Tuning a nanobody against an S1-like domain

The surface this nanobody covers is a set of beta strands and the loops around them, with a hydrophobic patch on the strands and positively charged side chains off to the side. It belongs to an S1-like domain-containing protein from the PVC group of bacteria. The structures here are predictions, and every change in binding is computed from them rather than measured.

The target sequence: MCKKEIIRLDAKVEGVISESVFRAVLANGHKLVAFAGRENKERACPIRLGDTIQVRMSPYDMSMGQIVWDSEIEANT

The starting nanobody: QVQLQESGGGLVQPGGSLRLSCAASGSSSTIDLMGWYRQVPGKERELVATIDDDGTPAFADSARGRFTISRGNAKNTVYLQMNNLKPEDTAVYYCWSFDDYYDDLPTWGQGTQVTVSS

Here is the predicted structure of the unmutated complex.
Amino acid sequence: MCKKEIIRLDAKVEGVISESVFRAVLANGHKLVAFAGRENKERACPIRLGDTIQVRMSPYDMSMGQIVWDSEIEANT
Amino acid sequence: QVQLQESGGGLVQPGGSLRLSCAASGSSSTIDLMGWYRQVPGKERELVATIDDDGTPAFADSARGRFTISRGNAKNTVYLQMNNLKPEDTAVYYCWSFDDYYDDLPTWGQGTQVTVSS
């Protein structure tokens, strides 16, 4: 099998390390580092303590996850 | 297709310094995000430092003030300078990288051991 198993989970921001790197926690209390890449720095800039973000990560390595935005996160109108 | 090659780990006395290197190959452009995690046996990996494509660093609290991270100009090589090392810095240090455009998941190096003897 390929190593393409990726899950998406909601997490709450517990700390701001930089404008694109954050400490976050899952609903079950598991802590992780959330990050955004170059193309999403602008979207990550307004993220603050207490915000809910969506992260994608490997179920085999839940120490870090990439912050993702889909149409639901940006939907307004 | 990115491959990471770590070097520079070793044994050092408390108060000493080490410089870790991580060279990424397989990308012709600057990788979005590179950095270092470390893992003490029996514990989860923890963030040490990151550096973005502009060369802007960020540090976990445990590293702030003692470590610096830098990136080679126009290159995908990063350096972690660790100063005033303490026994609690003993861990396997993993380089990692992520490019938002090409990657689904971060790429990890194989790790390099840093041991600070008391």

Numbering runs sequentially along each chain, with no antibody scheme. At the start, the nanobody's framework and CDR3 lie over the target's V33, F35 and M64, while aspartates from all three CDRs gather around the target's R38 and K41. Each round makes swaps in the nanobody and compares the result with the parent sequence, the best design so far.

In round 1, the D52E and A58H variant is predicted to underperform the parent sequence. In CDR2, D52 rests against the target's K41 and forms a salt bridge with it, while A58 grazes the target's I17 and S18. Both replacements are larger, so crowding is possible, but the variant has no reliable modelled pose to check. Neither swap is kept.

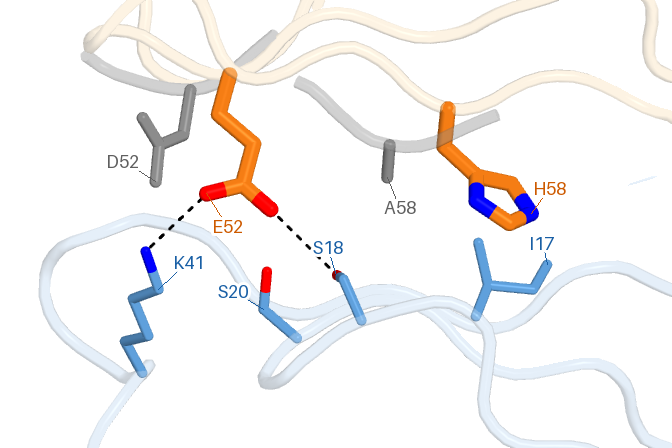
D52E and A58H near the target's I17, S18, S20 and K41, with old side chains in gray, new ones in orange and target residues in blue. In every panel, a dashed line is a polar contact in that particular model; only those that persist from model to model count as bonds in the text.

For round 2, consider L33Q with D54S. Predicted affinity is neither raised nor lowered. L33 in CDR1 sits against the target's F35, whereas the polar glutamine only brushes that ring and its neighbors. Serine at 54 gives up a salt bridge to the target's K41, perhaps tolerably because the binder's D52 and D53 also pair with that lysine. The parent sequence stays.

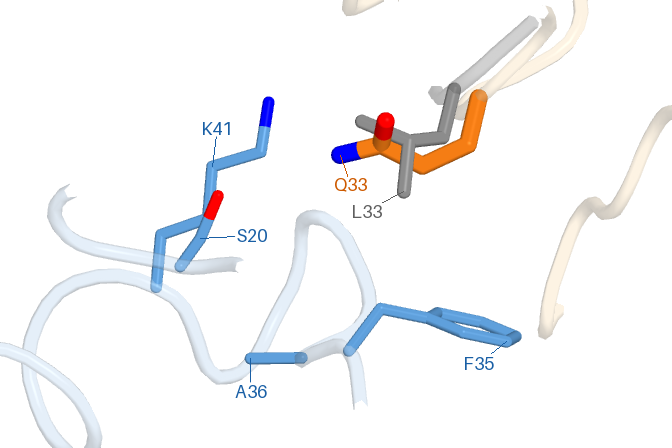
L33Q beside the target's S20, F35, A36 and K41.

Round 3 brings S28D and D104E, which keep predicted binding steady. Position 28 in CDR1 has no lasting contact with the target either way. In CDR3, the longer E104 still leans on the target's I6 but loses the salt bridge that D104 makes with the target's R56. That bridge seems dispensable in this setting, and the pair is set aside.

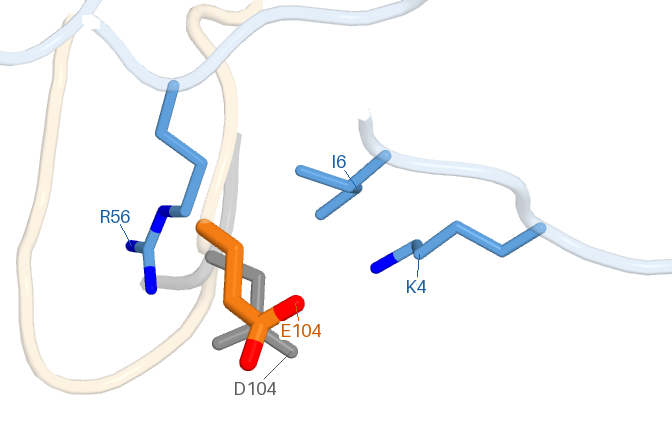
D104E with the target's K4, I6 and R56.

The round 4 variant, D32N with D104S, parallels the parent sequence in predicted binding. D32 in CDR1 holds the target's R38 through packing, a salt bridge and a hydrogen bond to its backbone; the neutral asparagine keeps only the packing. S104 hardly reaches the target's I6 and R56. The binder's D100 gains hydrogen bonds to the backbone of the target's R38 and E39, which may compensate. Neither swap carries forward.

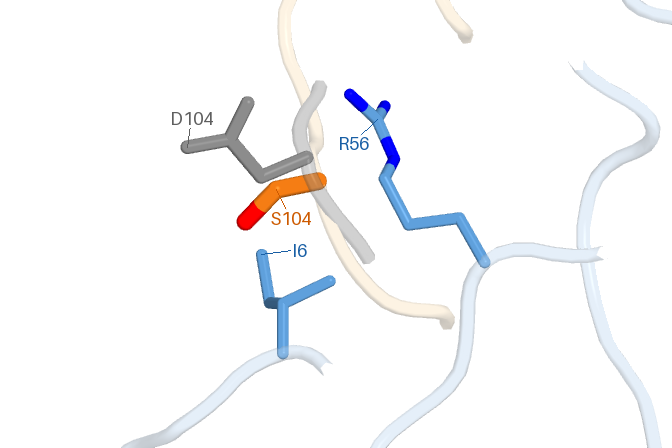
D104S next to the target's I6 and R56.

Take L33I and D53Y in round 5. The modelled affinity is about the same as before. The branched isoleucine makes lighter contact with the target's F35 than leucine does. Tyrosine at 53 still lies against the target's R38, as aromatic rings often do with arginine, but cannot reproduce the aspartate's salt bridges to R38 and K41. The parent sequence is unchanged.

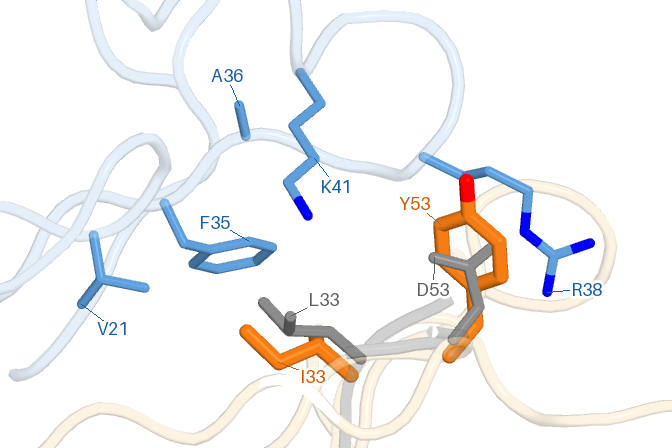
D53Y and L33I among the target's V21, F35, A36, R38 and K41.

In round 6, T30I and A58G raise predicted binding. Position 30 in CDR1 hydrogen bonds to the target's R38 through its backbone, whether threonine or isoleucine. G58, like the alanine before it, just skims the target's I17 and S18. Elsewhere some contacts disappear, including the salt bridge from the binder's D99 to the target's R38, so the contacts do not explain the gain. Both swaps enter the parent sequence, with neither singled out as the cause.

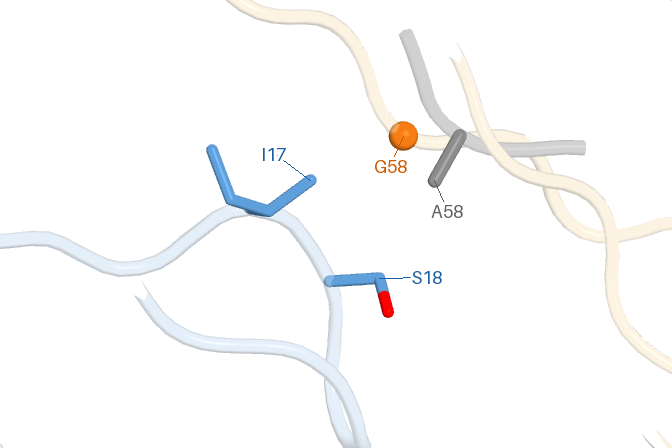
A58G facing the target's I17 and S18.

Round 7's variant, I30Y with D100N, is expected to bind on a par with the new parent sequence. Y30 trades the backbone hydrogen bond to the target's R38 for packing against it. D100 in CDR3 touches the target's G37 and hydrogen bonds to Q66, while asparagine only grazes Q66. A new backbone hydrogen bond from the binder's F59 to the target's I17 may help offset this. The swaps are dropped.

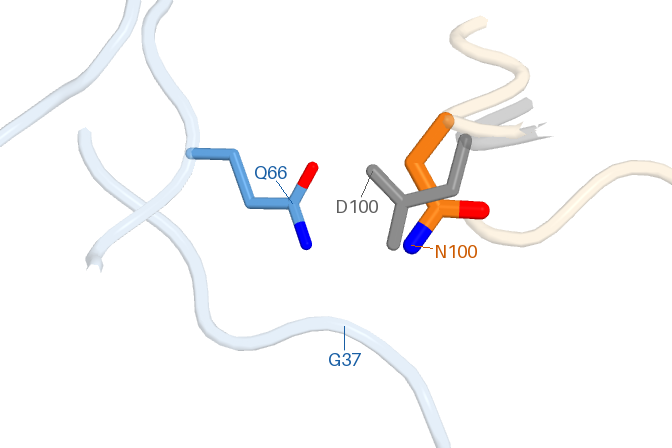
D100N near the target's G37 and Q66, with the old binder overlaid on the new pose.

Next consider I31L and D54E, in round 8. Computed affinity moves neither up nor down. Both swaps are conservative: position 31 in CDR1 stays at the fringe of the target's R38, and E54 keeps the salt bridge to the target's K41. A flexible lysine can plausibly meet an acid of either length. The parent sequence stands.

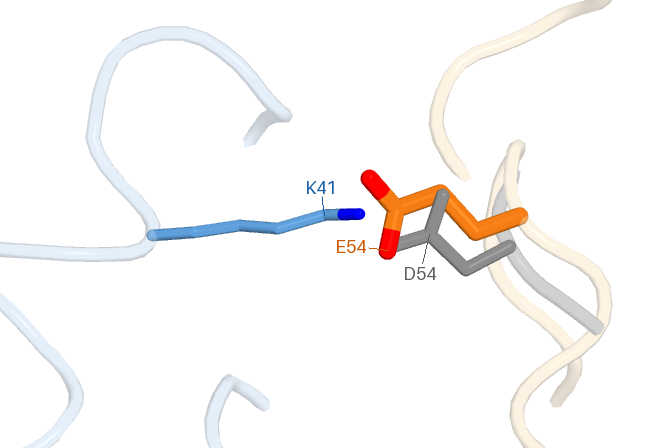
D54E with the target's K41.

In round 9, F98L and D100S leave predicted binding level. F98 in CDR3 lies against the target's F35 and Q66, and the smaller leucine keeps only F35. S100 loses the hydrogen bond to the target's Q66 but settles against both F35 and Q66. The two new side chains may cover much the same ground between them. They are not carried forward.

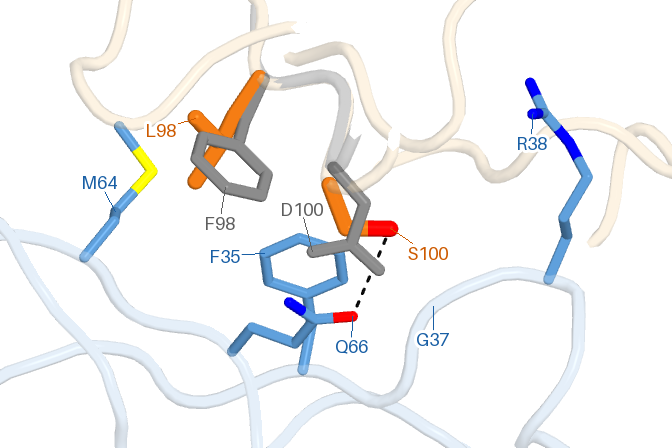
D100S and F98L by the target's F35, G37, R38, M64 and Q66, with the old binder overlaid on the new pose.

The L33I and D99E variant of round 10 matches the parent sequence in modelled binding. L33 now reaches both V21 and F35 on the target, and isoleucine keeps just F35. D99 has only a faint contact with the target's R38 in this parent, and glutamate has no stable contact at all. Neither loss appears to matter much, and neither swap is kept.

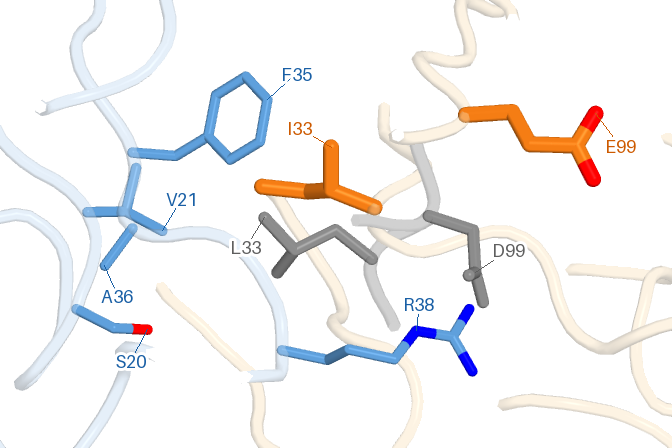
L33I and D99E near the target's S20, V21, F35, A36 and R38.

Round 11 pairs I31P with W96M, and predicted affinity rises sharply. P31 touches the target's R38 as lightly as isoleucine does, and M96, at the base of CDR3, takes over the tryptophan's contact with the target's M64. Around them, the binder's F98 reaches M64, its D99 regains the salt bridge to R38, and its F59 makes a backbone hydrogen bond with I17, though a few packing contacts are lost.

Proline may stiffen CDR1, and the slimmer, flexible methionine may let CDR3 settle onto the hydrophobic patch. Both ideas are inferences, since the swaps arrive together. The pair joins the parent sequence.

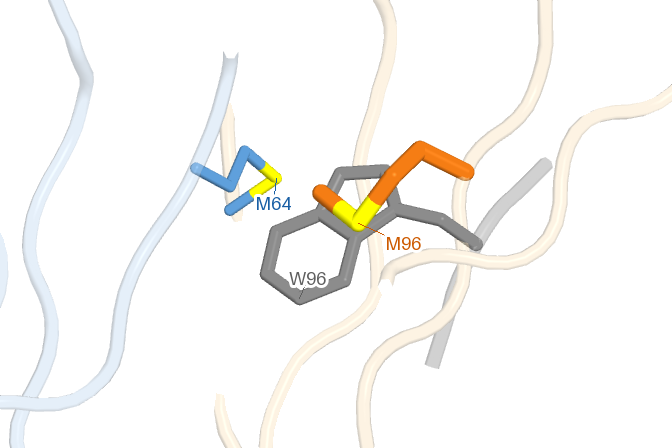
W96M against the target's M64.

In round 12, I30T and D32S lower predicted binding steeply. The restored T30 keeps the backbone hydrogen bond to the target's R38. Serine at 32 still touches R38 but loses the aspartate's salt bridge, its backbone-directed hydrogen bond and its contact with the target's G37. That loss is a plausible cause, although D32N was tolerated in an earlier parent and the reversion at 30 may contribute. Both are discarded.

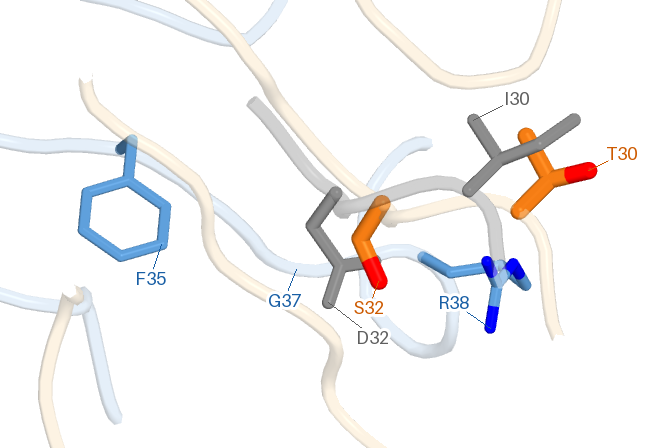
D32S and I30T beside the target's F35, G37 and R38.

The round 13 variant, D32W with D100Q, falls short of the parent sequence in predicted binding. Tryptophan lies against the target's F35 and G37 but gives up the aspartate's hold on R38. Q100 leaves the target's F35 and Q66, hydrogen bonding instead to E39 and the backbone of R38. The new contacts apparently do not repay the old ones, so the parent sequence stays.

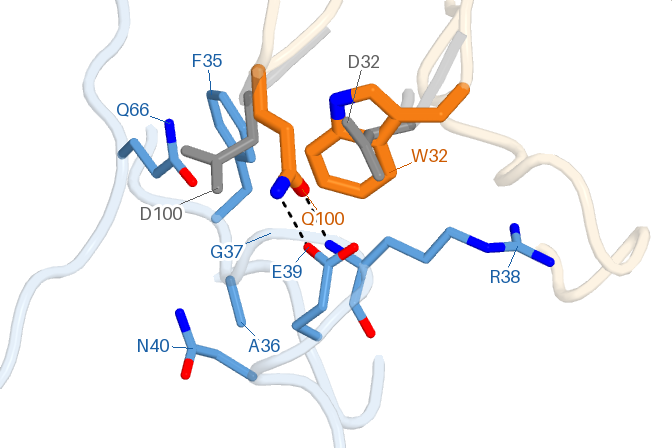
D100Q and D32W around the target's F35, G37, R38, E39 and Q66.

Consider Y101E and D104E for round 14. Expected affinity is far lower. Position 101 in CDR3 makes no steady contact with the target before or after, and E104 again keeps the target's I6 while losing R56. D104E was tolerated in round 3, so suspicion falls on Y101E or on the changed parent. Another acid in an already acidic loop could alter its shape, and the binder's F98 and D99 do lose contacts with the target's M64 and R38. Neither swap stays.

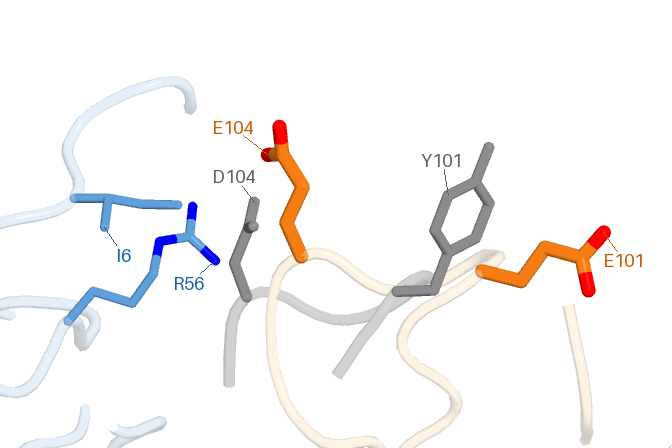
D104E and Y101E with the target's I6 and R56.

Round 15 tries D54N and D103S, which cut predicted binding heavily. N54 loses the salt bridge to the target's K41, and position 103 in CDR3 exchanges a glancing contact with the target's Q66 for one with K4. Losing the same bridge was tolerated in round 2, so it is an incomplete explanation. The binder's F98 and D100 also slip off the target's M64 and F35, hinting at a shifted loop. The pair is dropped.

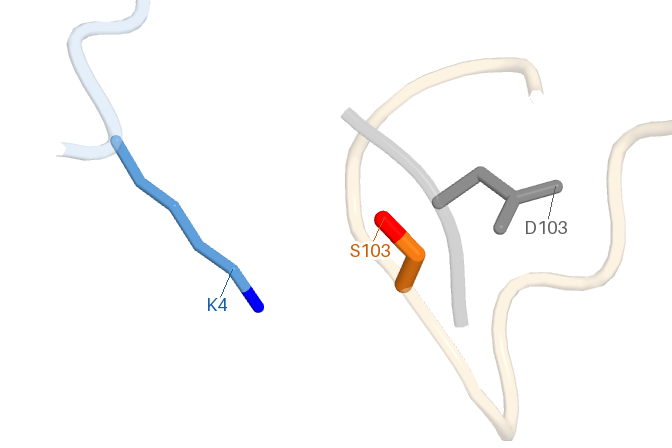
D103S near the target's K4.

In round 16, the M96F and F98G variant is predicted to bind less well than the parent sequence. F96 still meets the target's M64, but glycine removes the ring that spans the target's F35, M64 and Q66. The binder's Y37 loses M64 as well. The missing bulk at 98 is a likely cause, though the return of an aromatic at 96 could share the blame. The parent sequence holds.

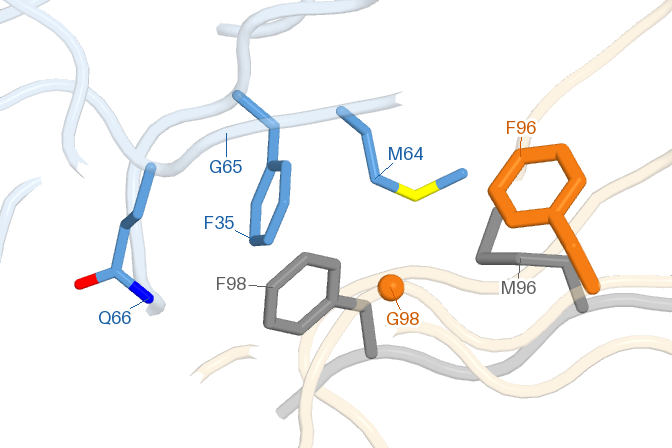
F98G and M96F over the target's F35, M64, G65 and Q66.

The best design overall is the round 11 variant, carrying T30I, I31P, A58G and W96M. It is predicted to bind far better than the start, with a confidently modelled interface.

Its sequence: QVQLQESGGGLVQPGGSLRLSCAASGSSSIPDLMGWYRQVPGKERELVATIDDDGTPGFADSARGRFTISRGNAKNTVYLQMNNLKPEDTAVYYCMSFDDYYDDLPTWGQGTQVTVSS

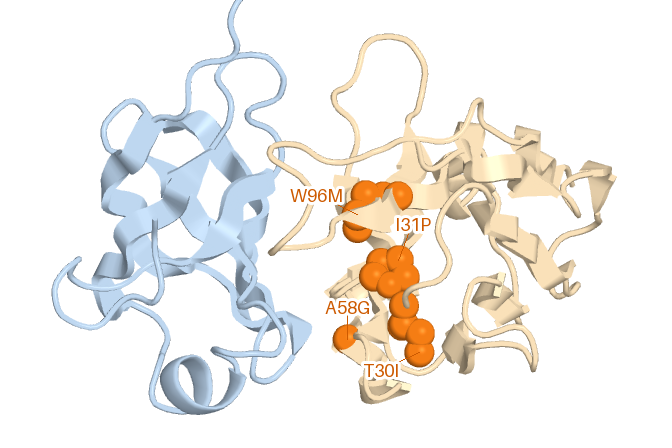
The final complex, with the target in pale blue, the binder in pale orange and side chains that differ from the start as orange spheres.

For this target, the predictions favor hydrophobic cover over the strands. The binder's L33 and F98 cover the target's F35, its Y37, M96, F98 and P106 surround M64, and its L47 sits on I17 and V33. Position 98 appears to need a sizeable nonpolar side chain. Isoleucine at 30 with glycine at 58, and proline at 31 with methionine at 96, are favored as pairs.

Around that patch, the predictions favor acids: the binder's D32 and D99 for the target's R38, its D52 through D54 for K41, and its D104 for R56, with D100 hydrogen bonding to Q66. Several of these can be given up in earlier parents, but every tested pair that disturbs them in the best design lowers predicted binding. The changes to avoid, each seen only alongside a second swap, are serine or tryptophan at 32, glycine at 98, larger side chains at 52 and 58 together, and replacing Y101 or D103, which may shape CDR3 while making little contact themselves.